User: The target is a methyltransferase domain-containing protein from a Bacteroidales bacterium.

Target sequence: MRITGGQYRGRLIEPPPGFTARPTTDFAREGLMNILINRYDFPALSLLDLFGGTGAISYEFASRGTEDIDIVEIDRRNSEFISRTLRTMGLTKARVHRLDVRQWLKICHKQYDIIFADPPYALRWLPELPDLVITSGAVHNETIFILEHPKSYNFSGHPLRADHRKYGNVNFSFFIADSHLDTIK

Starting minibinder: MMSARERLDQLRDRYPRIARYRRRVERSGTMTPERRDIIESSLEDLLREIADARVEVVIEDARERR

Predicted complex (target, then binder):
Amino acid sequence: MRITGGQYRGRLIEPPPGFTARPTTDFAREGLMNILINRYDFPALSLLDLFGGTGAISYEFASRGTEDIDIVEIDRRNSEFISRTLRTMGLTKARVHRLDVRQWLKICHKQYDIIFADPPYALRWLPELPDLVITSGAVHNETIFILEHPKSYNFSGHPLRADHRKYGNVNFSFFIADSHLDTIK
Amino acid sequence: MMSARERLDQLRDRYPRIARYRRRVERSGTMTPERRDIIESSLEDLLREIADARVEVVIEDARERR
């Protein structure tokens, strides 16, 4: 994978052996960052990256100046890869947490401006993930939750789903965290 | 580290947010058994955590008065 913009644009990050880099993933990630760049002051953001994987989305935020990043990744090899990559890039404020996402959401007391999730597509509780995030301590009134999912999942009926974007086979659904924002709609 | 007072304040802010979410789901007719379980479990856990945090505030206040 290659970082698509910011300070580390063009930097090659190779995933652990046995995993295939997906070219459409770089395209989709760049598309997502283009949506966000005009809305947020990246250095001032706090990011929670659920299901860290190779760390790809966290590196995109960090490359654009975000320092306050927490990454949840249960797989030991993936979490170690993310930790090494962060050190190599000099990203000393980012943190990797090796535990289950549901466990993290139950105990989390820190609130984030953006929460991102790219769960395995086979995850049995993927449809319930927005509800788990919305009810968690990780959310404040203006938090945006961004869920990457295959097109087989449709969140248009979810009462807090605010937007949906598609980049090839990758879908991003955007959820607002507080129904208090009803007065804006 | 978060103090017991800070923790209590955060818990008390989260409860009405989840209650508003529950009402939104009810009004929209999109409640499912899975969503109900998540919402109700969250509210039950919060009430327990609030009670625990209130006790910790009393303990911290007593220690600070020494």

Advisor: All structures and changes in binding discussed here are computed, not measured.

User: What do R7Y, R24K and R35S do to the binder?

Advisor: They make it a better predicted binder. On the first helix, R7 only grazes target H109, whereas Y7 lies against it and forms a hydrogen bond. K24 stays beside target P159 but gives up the arginine's backbone hydrogen bond there and its contacts with target L160 and S179. On the second helix, S35 trades a salt bridge to target D131 for a hydrogen bond. The tyrosine may offset these losses, though no substitution is tested alone. This variant becomes the baseline.

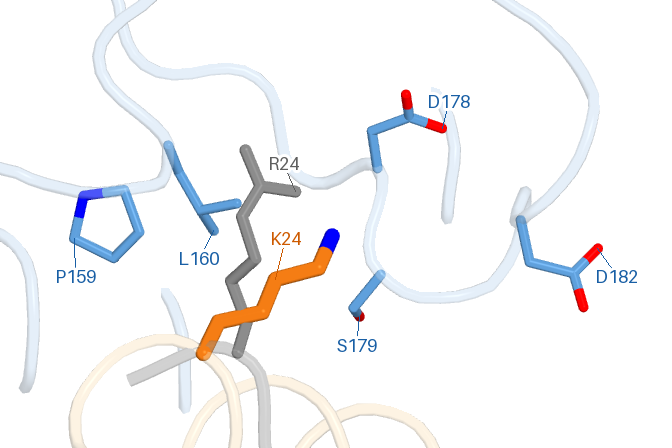
R24K near target P159, L160 and S179, with the old side chain gray, the new one orange and target residues blue. Only one of the repeated predictions is pictured each time, with dashes for its possible hydrogen bonds; only those that persist from model to model count as bonds in the text.

User: What about Q10E, R17E, I38T and E49M?

Advisor: The variant badly underperforms in silico and has no reliable placement on the target. In the baseline, R17 donates hydrogen bonds to the backbone of target I134 and S136, which glutamate cannot do. I38 rests against target E128, D131 and L132, and threonine offers less nonpolar surface. Either loss could matter, while Q10 and E49 have little contact to lose.

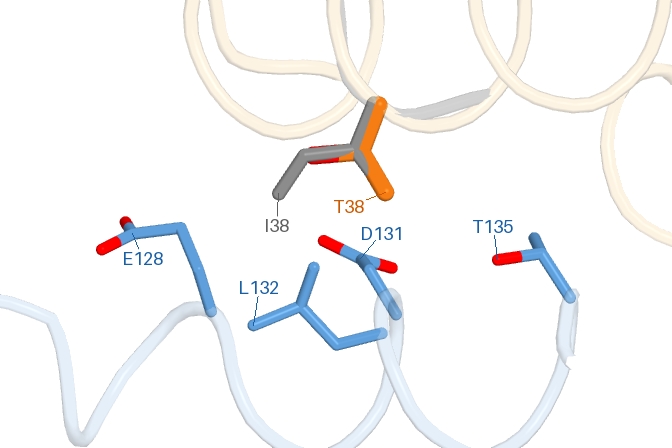
I38T, laid onto the baseline pose, with target E128, D131, L132 and T135.

User: And Q10K, I18L, R20Y and S42P?

Advisor: This is a far poorer predicted binder, with no dependable binding geometry. Binder I18 and S42 both meet target T135, the serine through a hydrogen bond. Proline would remove that hydroxyl and could distort the second helix, making it a plausible culprit. Q10 and R20 only brush the target.

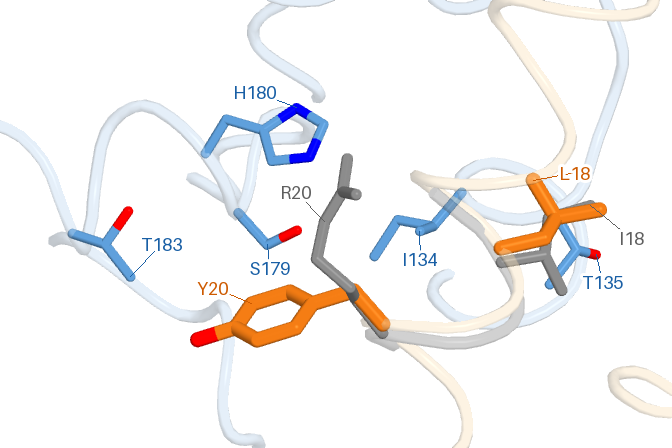
R20Y and I18L with target I134, T135, S179 and H180.

User: How do R14E, R20Q, Y21F and I38L fare?

Advisor: They are computed to be strongly unfavorable, and the complex becomes uncertain. Binder R14 normally hydrogen-bonds to the backbone of target T135 and lies along target S136 and G137, where glutamate might be repelled by carbonyl oxygens. Phenylalanine also lacks the hydroxyl through which Y21 bonds to target D131 and H158. With four substitutions together, none can be singled out.

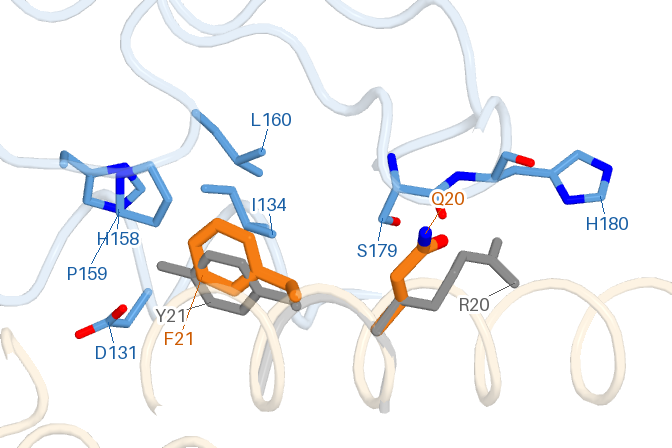
Y21F and R20Q, overlaid on the baseline pose, with target D131, H158, L160 and S179.

User: What happens with M2L, R14N and S28T?

Advisor: The result is a poorer predicted binder. N14 hydrogen-bonds to target Q111 in place of the arginine's contacts with target T135, S136 and G137, suggesting that the shorter side chain cannot serve the same patch. T28 has less contact with target P159 than serine does, and position 2 stays peripheral. Binder R17 also loses its bond to target S136.

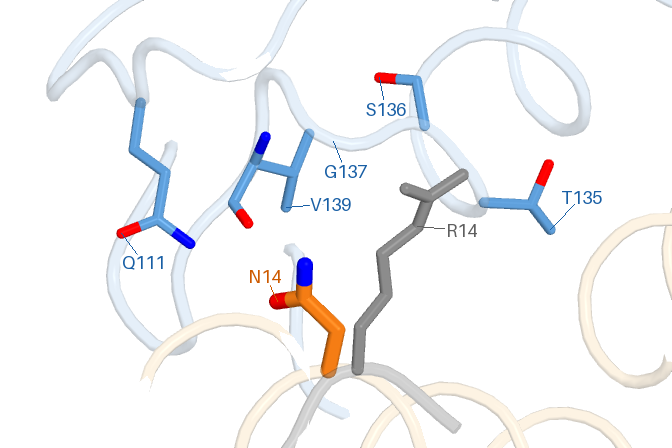
R14N with target Q111, T135, S136 and G137.

User: What about R14S, Y21H, S28I and T30Q?

Advisor: In silico, this variant underperforms by a wide margin, with no trustworthy pose. Serine is probably too short to replace R14 at the target backbone. Histidine is smaller and more polar than Y21, whose ring sits against target I134, T135, H158 and L160. The substitutions at binder positions 28 and 30, near target P159, may also contribute.

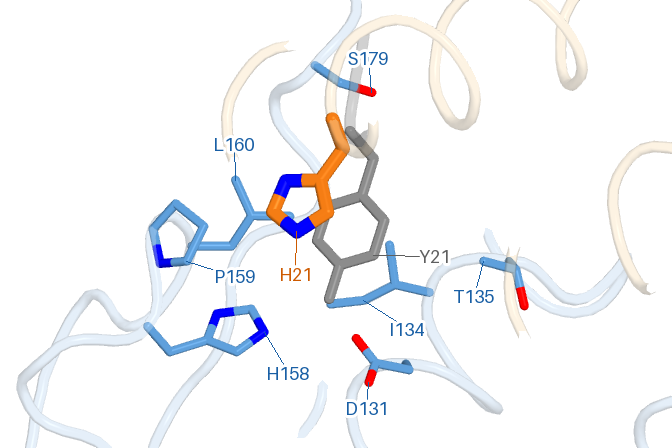
Y21H, placed on the baseline pose, among target D131, I134, T135, H158 and L160.

User: And Q10T, I18N, I38L and S42H?

Advisor: The combination is computed to be very unfavorable. Binder N18 and H42 both hydrogen-bond to target T135, but L38 loses the isoleucine's contact with target E128, and T10 has no consistent partner. Binder Y7 and R17 lose bonds to target H109 and I134, respectively. Burying more polar groups around target T135 may cost more than their hydrogen bonds repay.

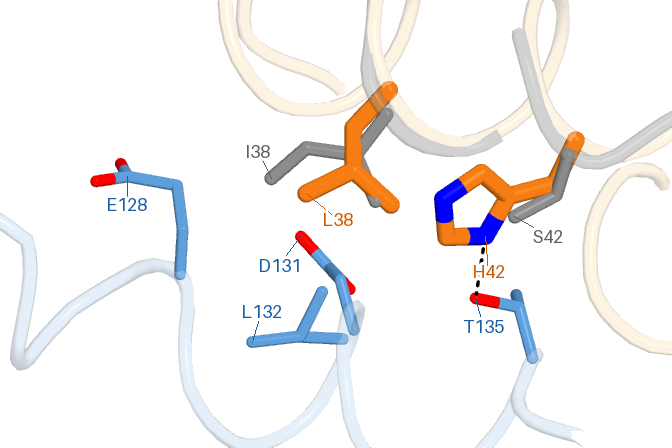
I38L and S42H with target E128, D131, L132 and T135.

User: How about R14L, R17T, R20F and S35A?

Advisor: They give a much poorer predicted binder that finds no convincing position on the target. Both arginines that bond to the backbone of target I134, T135 and S136 are gone, as is the serine hydroxyl that meets target D131. Losing these polar anchors together is a likely explanation.

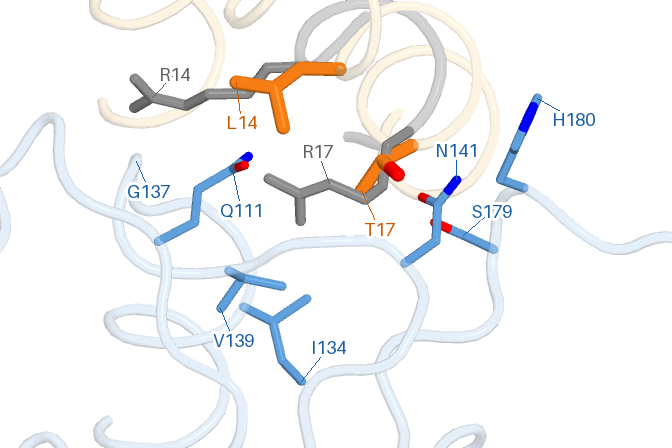
R17T and R14L, laid onto the baseline pose, with target Q111, I134, G137 and V139.

User: What do Y7Q, R17K, Y21L and T30Q do?

Advisor: The variant heavily underperforms in silico, and its docking is unresolved. It removes the binder's rings against target H109 and against the patch around target I134 and L160. Lysine keeps the charge of R17 but lacks the broad guanidinium group suited to bridging backbone carbonyls. Their separate effects are unknown.

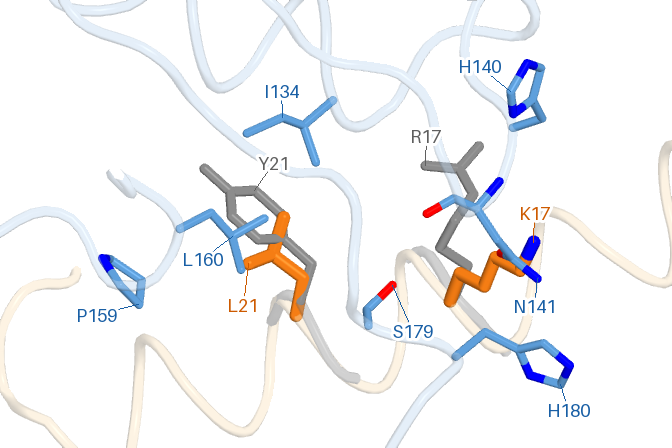
Y21L and R17K, overlaid on the baseline pose, with target I134, N141, P159 and L160.

User: And R14Q, Y21K, V25R and S42A?

Advisor: These are computed to be highly unfavorable, leaving no credible pose. K21 would bring a charge to the partly nonpolar patch that tyrosine covers, with another nearby at R25. A42 cannot make the serine's hydrogen bond to target T135, and Q14 may not replace the arginine's.

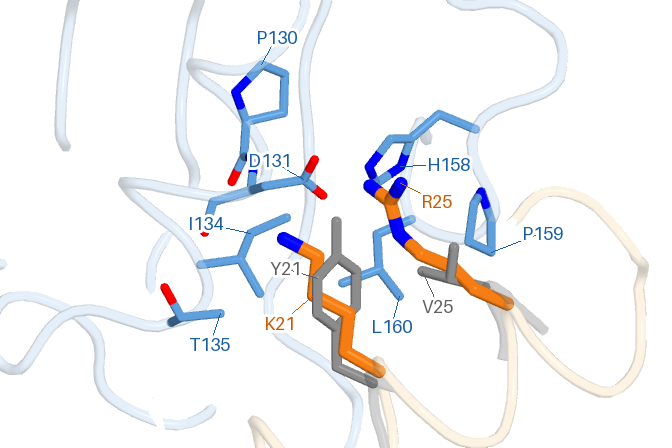
Y21K and V25R, placed on the baseline pose, with target D131, I134, H158, P159 and L160.

User: What about Y21N, V25I and I39L?

Advisor: This variant is a far poorer predicted binder. N21 still touches target L160 and forms hydrogen bonds to target A177 and S179, but abandons target D131, I134, T135 and H158. Binder I25 gains contact with target H158 and P159, and L39 with target T135. These gains apparently cannot replace a large side chain at position 21, although binder Y7 and R17 also lose hydrogen bonds.

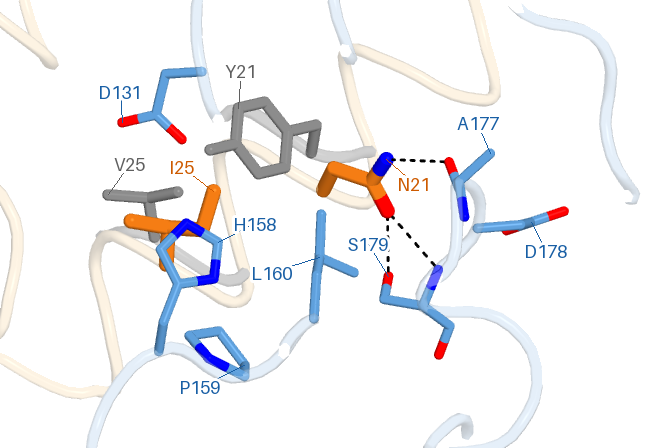
Y21N and V25I with target H158, P159, L160, A177 and S179.

User: How do Q10R, I18V, R22K and R54E turn out?

Advisor: The variant outperforms the baseline in silico. Q10 only skims target H109 and Q111, while the longer R10 hydrogen-bonds to the backbone of the former and lies against the latter. V18 keeps the contact with target T135, and positions 22 and 54 have no lasting target contact before or after. Binder K24 gains a bond to target S179. R10 is a plausible source of the gain, but is not isolated. All four substitutions carry forward into the new baseline.

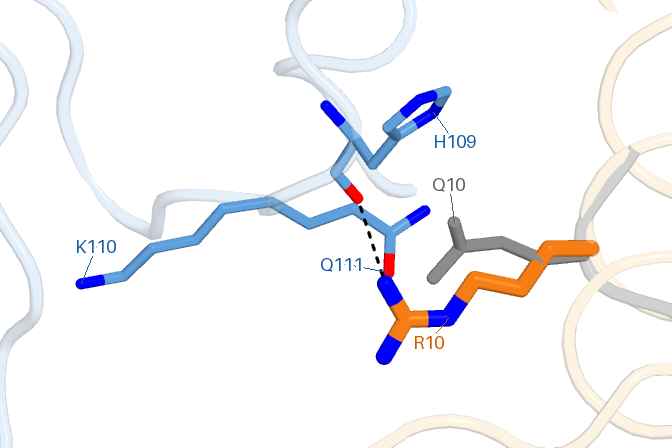
Q10R with target H109, K110 and Q111.

User: What happens with Y21L, V25M, E34Y and I38R?

Advisor: Predicted binding is far poorer, and no pose is well supported. E34Y removes a negative charge beside target E128, which might be expected to help. However, leucine replaces the broad, hydrogen-bonding ring of Y21, and R38 brings a charge to where isoleucine meets target L132. Any benefit at position 34 is hidden.

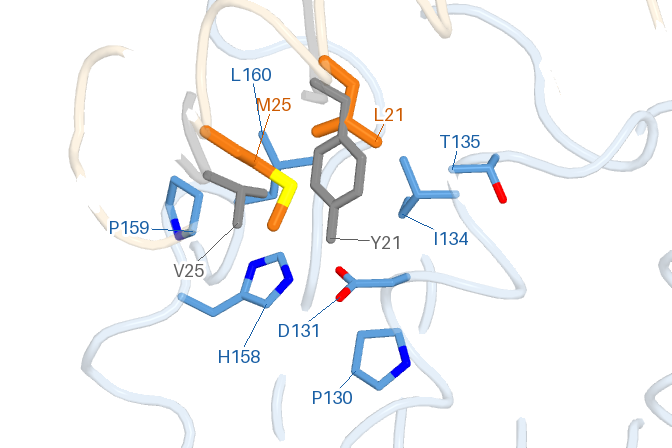
Y21L and V25M with target D131, I134, T135, H158 and L160.

User: And Y7F, R10L, Y21M and T30S?

Advisor: This one underperforms in silico. F7 preserves the ring contact with target H109, but L10 loses the arginine's backbone bond there. M21 still lies against target D131, I134, T135 and L160, without the tyrosine's hydrogen bonds or its contact with target H158. S30 remains marginal, and binder R17 shifts toward target V139 and N141. The changes at positions 10 and 21 seem the likeliest costs.

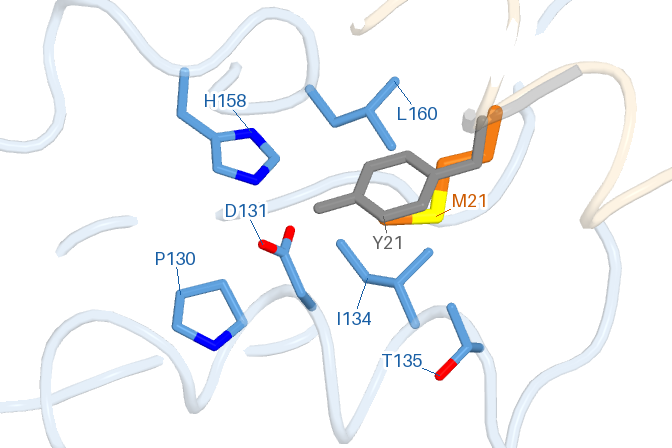
Y21M among target D131, I134, T135, H158 and L160.

User: What about R10E, R14Q, Y21G and I38S?

Advisor: They are computed to be severely unfavorable, and the binder has no clear placement. Glycine and serine strip away the bulk that Y21 and I38 set against the target, and glycine can destabilize a helix. Both R10 and R14 are lost as backbone hydrogen-bond donors too, so several causes are plausible.

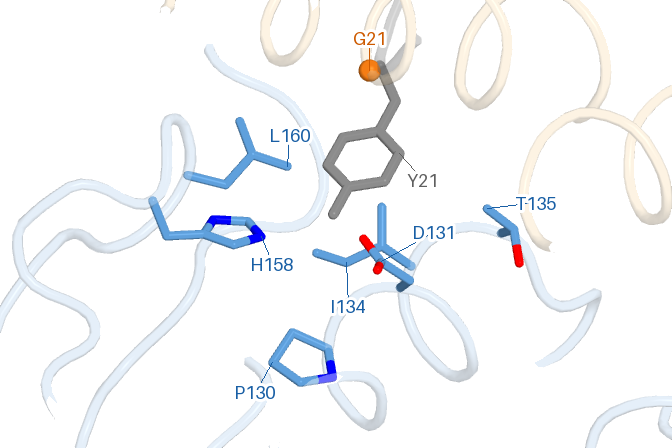
Y21G, laid onto the baseline pose, with target D131, I134, T135, H158 and L160.

User: How do P16D, Y21F and V25S compare?

Advisor: Predicted binding is essentially unchanged, so the baseline stays. F21 loses the hydrogen bonds to target D131 and H158 but keeps the ring's contacts and adds target P159. Position 16 stays off the interface, and position 25 at its edge. Unless the other substitutions compensate, the ring matters more than its hydroxyl. That suggests Y21F alone does not explain the earlier drop alongside R14E, R20Q and I38L.

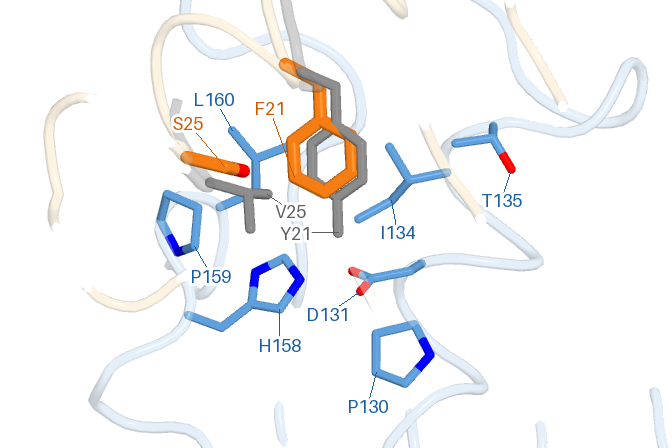
Y21F and V25S with target D131, I134, H158, P159 and L160.

User: And R10L, S35R, I38R and S42Y?

Advisor: The variant is a much poorer predicted binder. R35 forms a salt bridge with target D131, R38 bridges to target E128 and D131, and Y42 keeps the serine's bond to the backbone of target T135. Yet position 38 loses target L132, L10 loses the backbone bond to target H109, and binder R14 and K24 lose hydrogen bonds too. The bulkier side chains may disturb the fit more than the charge pairs help.

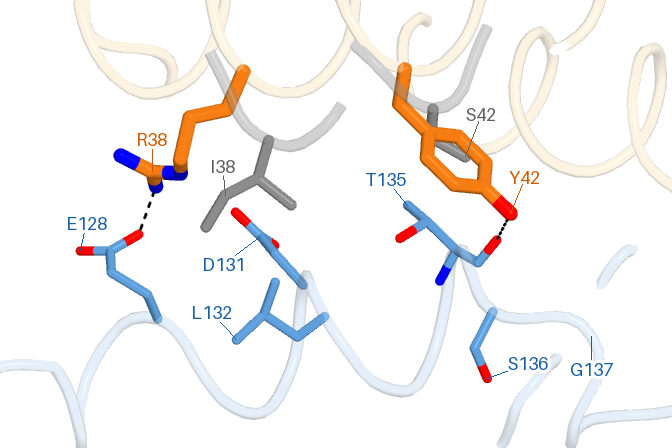
I38R and S42Y with target E128, D131, L132 and T135.

User: Which design is best overall, and what does this target want?

Advisor: The best carries R7Y, Q10R, I18V, R22K, R24K, R35S and R54E. It is a far better predicted binder than the start, with a confidently modelled interface.

Final sequence: MMSAREYLDRLRDRYPRVARYKRKVERSGTMTPESRDIIESSLEDLLREIADAEVEVVIEDARERR

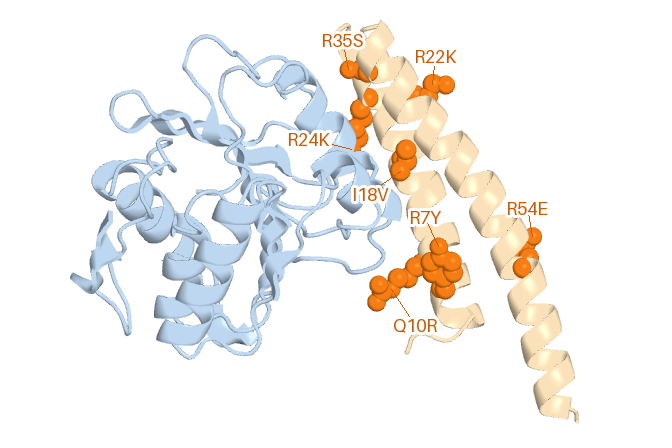
The whole final complex, with the target pale blue, the binder pale orange and side chains that differ from the start as orange spheres.

The predictions favor an aromatic ring at binder position 21, tyrosine or apparently phenylalanine, covering target D131, I134, T135, H158 and L160. They favor long hydrogen-bond donors along the first helix: R10 at the backbone of target H109, R14 at target T135, and R17 at target I134 and S136. Binder Y7 adds a ring against target H109, V18 a small nonpolar contact with target T135, R20 a salt bridge to target D178, and K24 contacts with target P159 and S179.

On the second helix, they favor nonpolar I38 against target L132, flanked by small hydroxyl side chains, S35 at target D131 and S42 at target T135.

They disfavor variants that replace R14 or R17, remove the ring at position 21, or put polar or charged residues at position 38. Extra salt bridges or hydrogen bonds do not rescue predicted binding when these contacts are lost. Since every variant combines substitutions, each preference at a single position remains an inference.